# Reading a nanobody interface with a DUF1844 domain-containing protein

The target is a DUF1844 domain-containing protein: MTTADSHPFSTGPEPDDSQLEESMEALAEARRRLAEVPAEVVVVNHAMGLYELAAIHLTASPPDLAAAALSIDALACLVDGLGDRLGPDAAVLGDALSNIRLAFVQIKG

The starting nanobody, numbered sequentially rather than by an antibody scheme, is: QLQLVESGGGLVQAGGSMRLSCAASRNIIKYTAGWHRQAPGKQRELVAKIILGLTASADSVKGRFTISRDNTKNTVYLQMNSLKVEDTAVYYCAARVLGGSAYYWGQGTQVTVSS

Modelled complex:
């Protein structure tokens, strides 16, 4: 049941032209900053997202071992498949993979 | 809401060691945690972070600083060895829920390294 306040715009306001322009400028600036970062740095950051996803599933109550395993396998694919193309942080991802695999085994019991 | 309280800062001579503690108001197993620092006139920078059992540290402190945590005490630690004058800064504990975007910050603790 809708509220007695029947203001139709309040649930999903469209930005006005000035707000939309500011949003487009912010997006353009964000894209420029991202393009200035070496690609391997960005890829390593995304790969660390897979580590975090695995950690989320492993620390759930109860743990979601299937989702964690998928996340771990995705990380392994990037580490094994890209190797030195990951740049100077390749070792960081290797350590992450080893660490999360150990955590998986410890939680699996 | 997570609250973080740092302790252990103070004055130390160069070459010395110091351990910072960050007490959390609840269990932090589902959080990533870290230490940041801000020297006068500089931007706040990440010093070390820990996600589950994985740790990482800034190049400037690698081999000298070690982050750890004790989930039974809801505490995050920063062990600082071989301190240099350039390590002088306010050190902040930070934490973020895994998968979330919002950071919780402590109030900071001053570390002063004298020559």

Nothing here is measured; all structures and outcomes are computed predictions.

## Side chains of CDR2 and CDR3

Problem: True or false: L54→Y, in the binder's CDR2, weakens predicted binding to the target.

Solution: True, it is predicted to be weaker. Binder L54 lies against target M48, Y51, D95 and A96, whereas the tyrosine design cannot be placed reliably on the target. A rigid ring tipped with a hydroxyl is probably a poor match for a space that accommodates leucine. L54 stays.

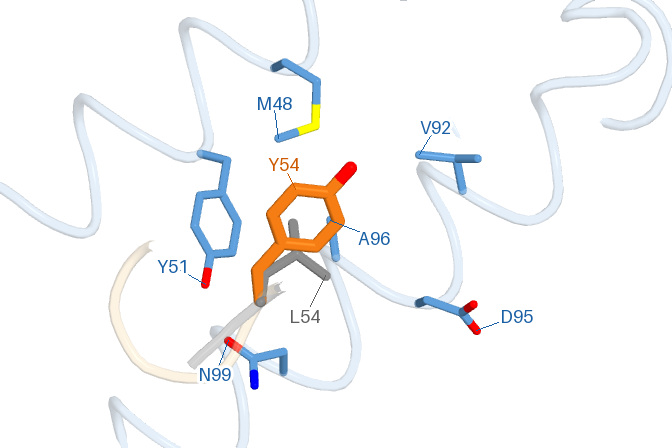
L54→Y, with the old side chain in gray, the new one in orange, and target M48, Y51, V92, D95, A96 and N99 in blue. Dashes in these pictures mark polar contacts in a single prediction; the text counts only contacts that most of the models share.

Problem: Please say whether L98→F, in CDR3, tends to improve or spoil modelled binding.

Solution: It tends to spoil it. Binder L98 rests on target E52, A55 and I56. Phenylalanine keeps A55 and I56 but gives up E52, and binder L54 also loses target M48. The larger ring may shift how the whole nanobody sits, so the parent sequence keeps leucine.

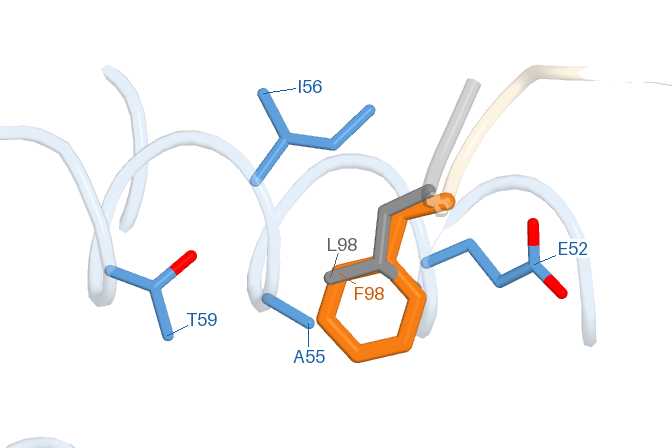
L98→F beside target E52, A55, I56 and T59.

Problem: Say whether R96→Y, in CDR3, hurts or helps predicted binding.

Solution: It hurts greatly. Binder R96 forms a salt bridge with target E52, and with tyrosine no dependable complex emerges. Tyrosine can donate a hydrogen bond, but it has no positive charge to pair with the glutamate, which is a likely reason for the loss.

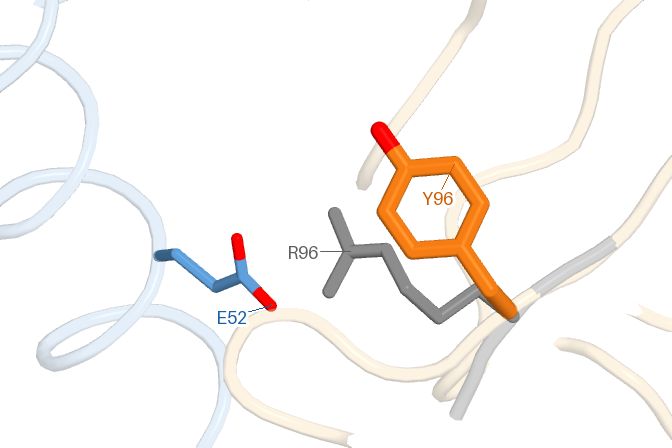
R96→Y laid onto the parent's pose, with target E52.

Problem: Is the CDR3 design V97→K expected to bind worse than the parent sequence?

Solution: No, it is about equivalent. Binder V97 only grazes target E52, and lysine makes no lasting contact. A positive charge apparently gains little from lying near a glutamate unless it can reach and pair with it. Valine is retained.

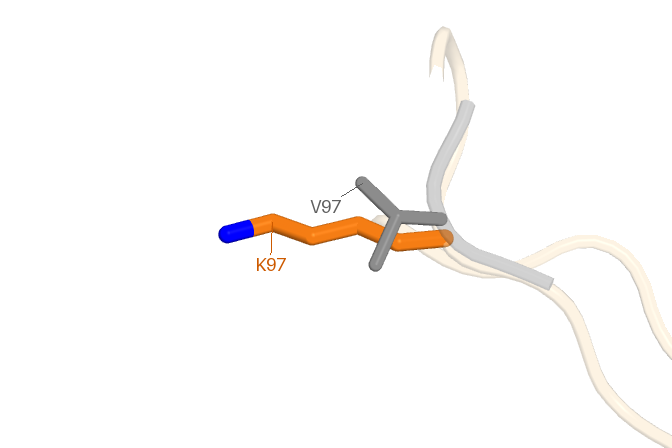
V97→K, with no target residue near enough to be drawn.

## Around target T59 and E52

Problem: Does I29→F, in CDR1, weaken or strengthen computed binding?

Solution: Neither; it holds about steady. Binder I29 brushes target T59, and phenylalanine sits more fully against it. Meanwhile, binder L98 loses its contact with target I56, so the gain and the loss may cancel. The substitution is not carried forward.

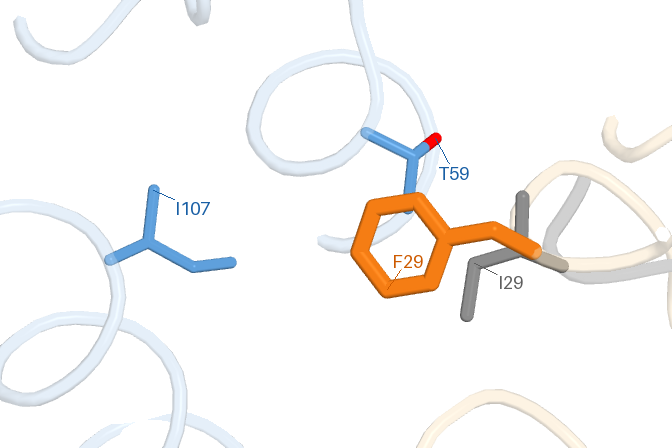
I29→F with target T59 and I107.

Problem: True or false: G99→A, in CDR3, lowers predicted affinity.

Solution: True, and by a wide margin. The backbone of binder G99 hydrogen-bonds to target E52, while the alanine design has no well-defined placement. Glycine permits close approaches and backbone angles that other residues resist, so even a methyl group could crowd this spot or bend the loop.

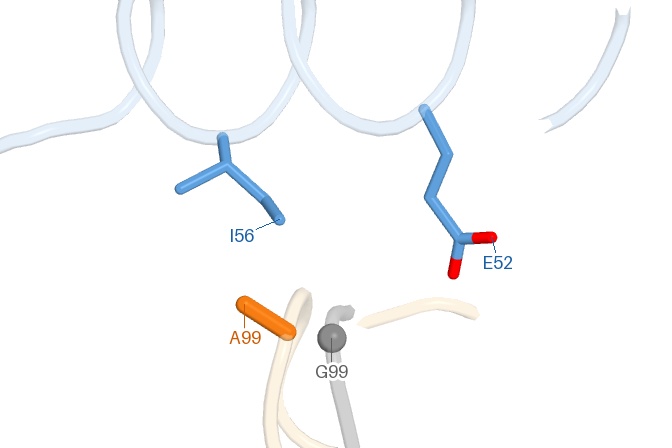
G99→A near target E52 and I56.

Problem: Could you tell whether R96→I, in CDR3, tends to improve or spoil predicted binding?

Solution: It spoils it badly. Without the arginine that pairs with target E52, the binding arrangement again becomes uncertain. Isoleucine is short, branched and uncharged. Since aromatic and aliphatic replacements both fare so poorly, arginine's charge and reach seem to be what matters.

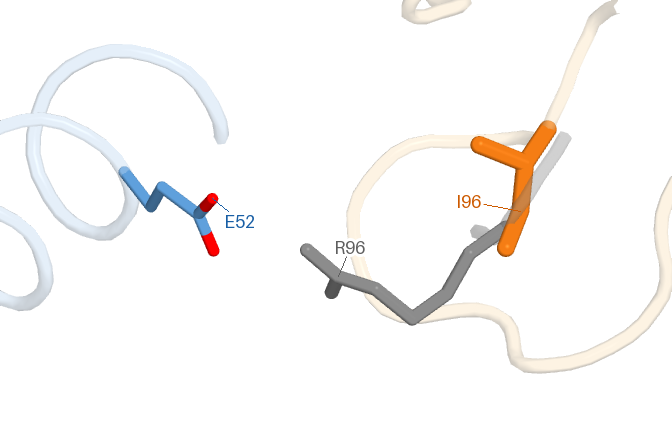
R96→I with target E52.

## CDR2 against target Y51 and N99

Problem: Say whether G53→A, in CDR2, hurts or helps modelled binding.

Solution: It hurts. Binder G53 makes a backbone hydrogen bond to target N99, and the alanine design finds no convincing position on the target. That bond may depend on a turn, or a closeness of approach, that is easiest without a side chain.

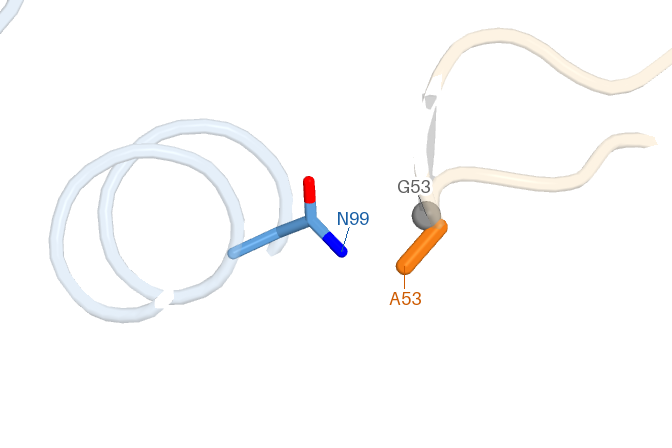
G53→A beside target N99.

Problem: Is the G53→P design predicted to bind worse than the parent sequence?

Solution: Yes, far worse. The parent's backbone link to target N99 gives way to a complex too uncertain to interpret. Proline locks a backbone angle and has no amide hydrogen. Its larger penalty, compared with alanine's, fits the idea that this loop needs glycine's freedom.

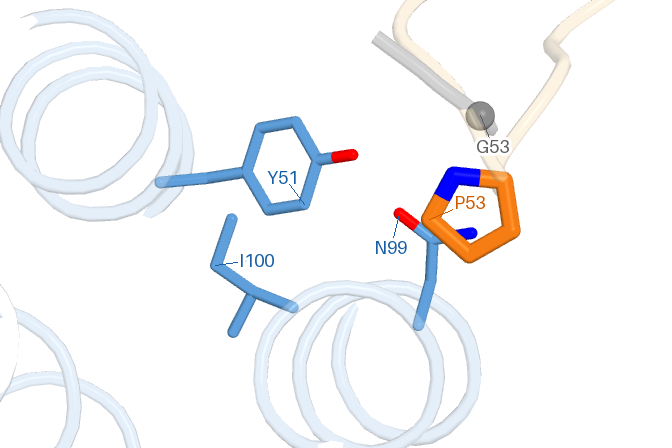
G53→P laid onto the parent's pose, with target Y51, N99 and I100.

Problem: Does I51→F, in CDR2, weaken or strengthen predicted binding?

Solution: It weakens it sharply. Binder I51 holds target Y51 through both packing and a backbone hydrogen bond. Phenylalanine yields no trustworthy arrangement, perhaps because its ring is too bulky to fit while the backbone stays within bonding distance.

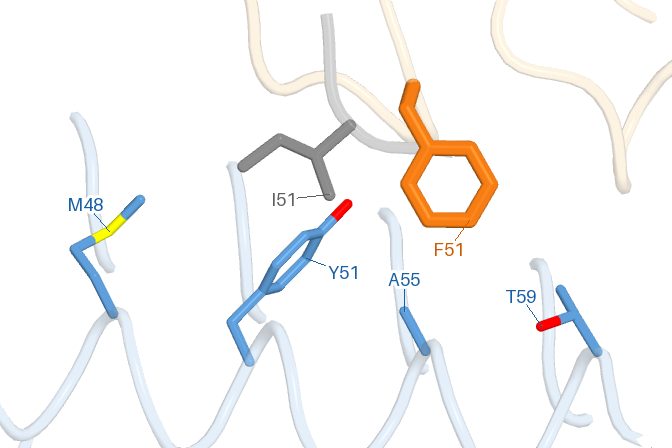
I51→F among target M48, Y51, A55 and T59.

Problem: True or false: L54→D, in CDR2, makes the nanobody a weaker predicted binder.

Solution: True, it becomes much weaker. Leucine covers target M48, Y51, D95 and A96, but the aspartate design does not settle clearly anywhere. In the same position, its carboxylate would face a largely nonpolar patch and the like charge of target D95, both plausible costs. The starting sequence is still the parent.

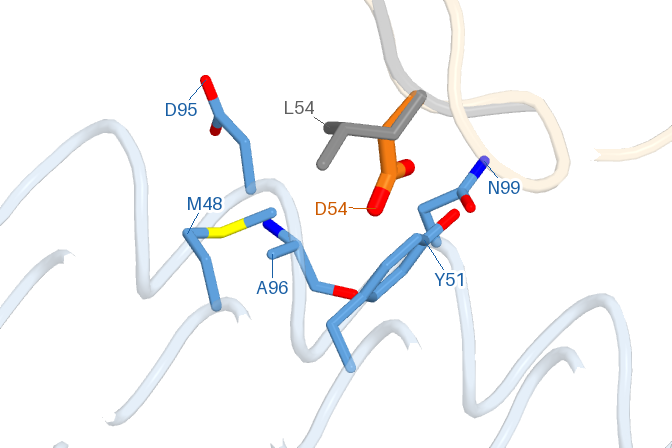
L54→D laid onto the parent's pose, with target M48, Y51, D95, A96 and N99.

## The rim of the interface

Problem: Please judge whether T32→V, in CDR1, tends to improve or spoil computed binding.

Solution: It tends to improve it. Binder T32 has no consistent contact, and valine only just reaches target E52, which hardly explains the gain. Valine keeps threonine's branched shape while exchanging a hydroxyl for a methyl, so it might support the binder's own loops better. T32→V joins the parent sequence.

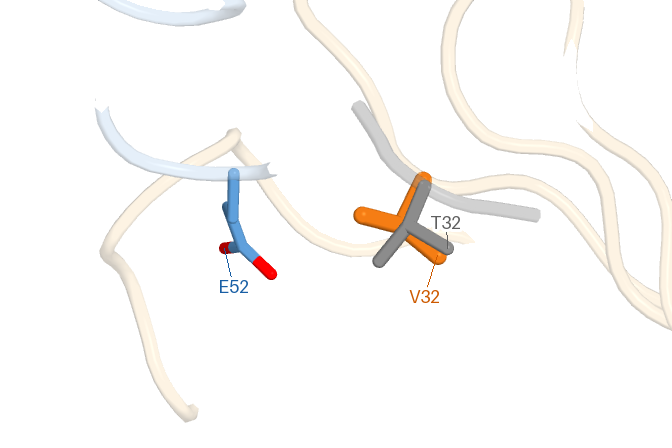
T32→V with target E52.

Problem: Say whether S57→Y, in CDR2, hurts or helps the new parent's predicted binding.

Solution: Neither. Both serine and tyrosine lack a persistent contact with the target. Extra aromatic surface presumably offers little when it has nothing to lie against, and serine stays.

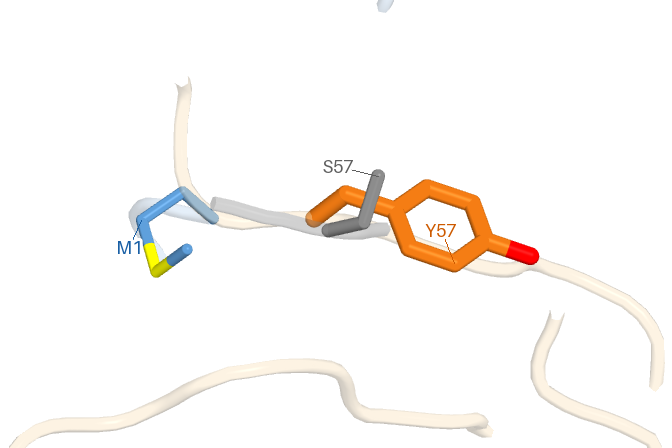
S57→Y with target M1.

Problem: Is the CDR3 design V97→E expected to bind worse than the parent sequence?

Solution: No, it is roughly equal. In this parent, binder V97 has no stable contact, and glutamate merely skims target E52. With both a positive and a negative replacement tolerated, this side chain seems to take little part in the interface. Valine remains.

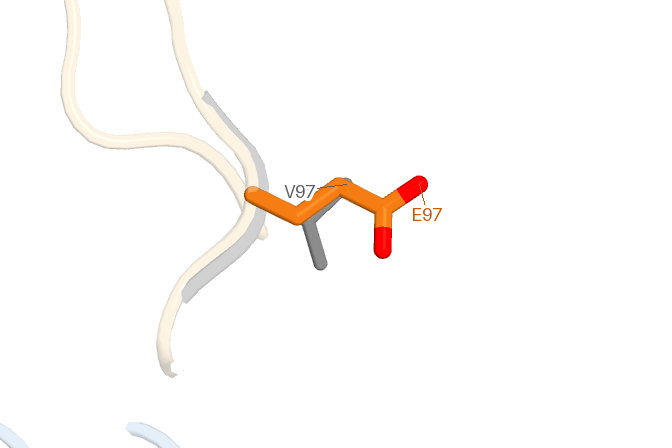
V97→E, with no target residue close enough to show.

## CDR2 around target M48

Problem: Does A56→I, in the binder's CDR2, weaken or strengthen predicted binding?

Solution: It strengthens it greatly. Binder A56 makes no sustained contact, whereas isoleucine lies against target V92. Binder L54 also gains packing against target N99. The larger nonpolar side chain probably spans a gap that alanine leaves open and helps seat the loop. A56→I is carried forward alongside T32→V.

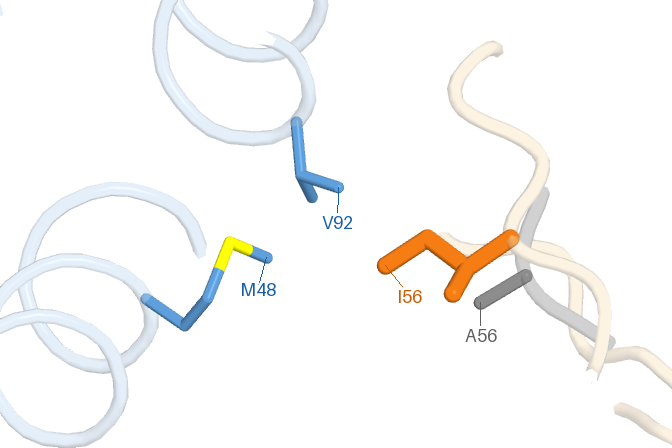
A56→I beside target M48 and V92.

Problem: True or false: L54→I, in CDR2, weakens this parent's modelled binding.

Solution: True, and severely. Isoleucine keeps leucine's packing with target Y51, D95, A96 and N99 but loses M48. The backbone hydrogen bonds from binder positions 54 and 53 to target N99 also disappear, and a new bond from binder K30 to the backbone of target T59 does not compensate. Isoleucine branches nearer the main chain than leucine, which may both limit its reach and disturb the loop. L54 is kept.

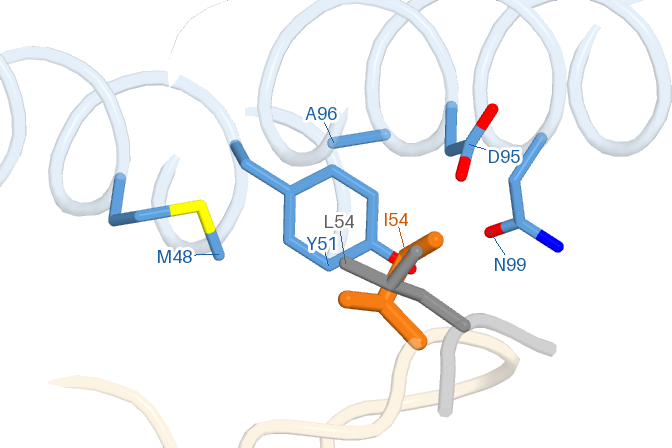
L54→I among target M48, Y51, D95, A96 and N99.

Problem: Would you say that I51→L, in CDR2, tends to improve or spoil predicted binding?

Solution: It spoils it heavily. Leucine preserves the hydrogen bond and packing with target Y51 and even adds target E52 and A55. Elsewhere, however, binder L54 loses target M48, and binder G99 loses its backbone bond to target E52. Like phenylalanine, leucine may have a shape that unseats other parts of the interface, so more local contact need not mean a better design. Isoleucine stays.

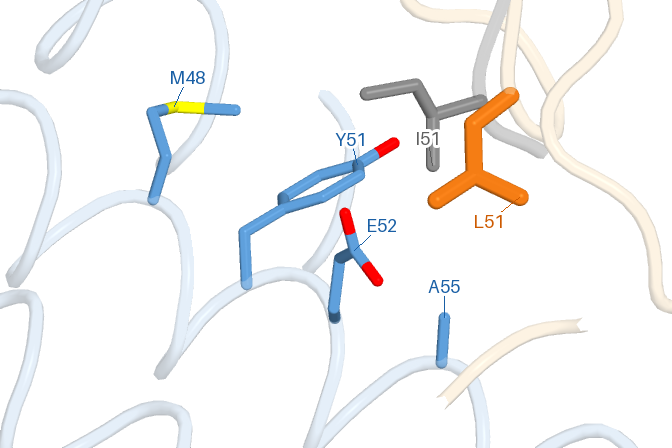
I51→L with target M48, Y51, E52 and A55.

Problem: Say whether I56→L, in the binder's CDR2, hurts or helps computed binding.

Solution: Neither. Binder I56 rests against target V92, while leucine lightly touches both M48 and V92 of the target. This position seems to need nonpolar bulk more than an exact shape. The parent keeps isoleucine.

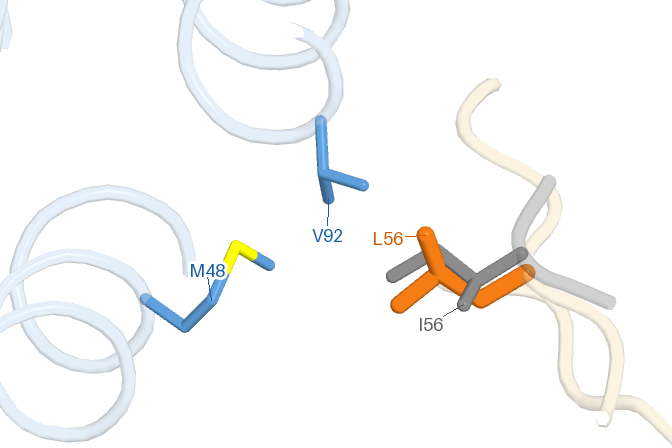
I56→L beside target M48 and V92.

## The whole interface

The highest-ranked design carries T32→V/A56→I and is predicted to bind far better than the start, with a confidently modelled interface.

Its sequence is: QLQLVESGGGLVQAGGSMRLSCAASRNIIKYVAGWHRQAPGKQRELVAKIILGLTISADSVKGRFTISRDNTKNTVYLQMNSLKVEDTAVYYCAARVLGGSAYYWGQGTQVTVSS

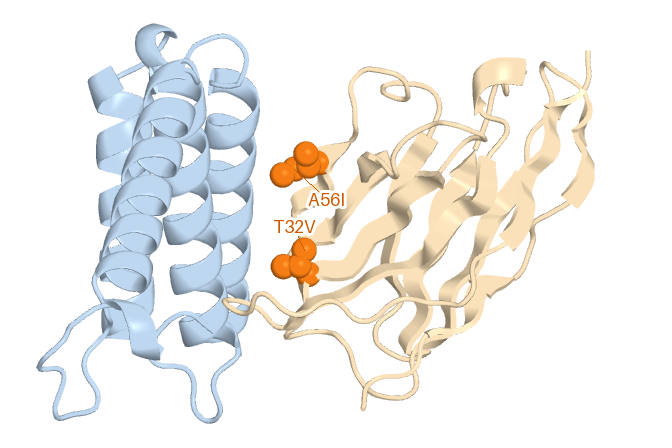
The final complex, with the target in pale blue, the binder in pale orange and the side chains of T32→V/A56→I as orange spheres.

On this mostly helical site, the predictions favor a closely fitted, nonpolar CDR2. Binder I51 meets target Y51, binder G53 offers its backbone to target N99, and binder L54 stretches from target M48 to N99. Isoleucine or leucine at binder position 56 extends that surface toward target V92.

In CDR3, they favor R96 for its salt bridge with target E52, G99 for its backbone bond to the same glutamate, and L98 against target E52, A55 and I56. In CDR1, valine is preferred to threonine at position 32, for reasons the contacts leave open. Binder K30 and L52 touch target T59 and A55 respectively, but their alternatives are untested.

The predictions argue against aromatic rings at binder positions 51, 54 and 98, an acid at 54, an uncharged residue at 96, and replacing the glycines at 53 and 99. The substitutions tried at 29, 57 and 97 make little difference. Exchanging leucine and isoleucine is tolerated at 56 but very costly at 51 and 54, where the predictions favor a particular shape as well as a nonpolar side chain.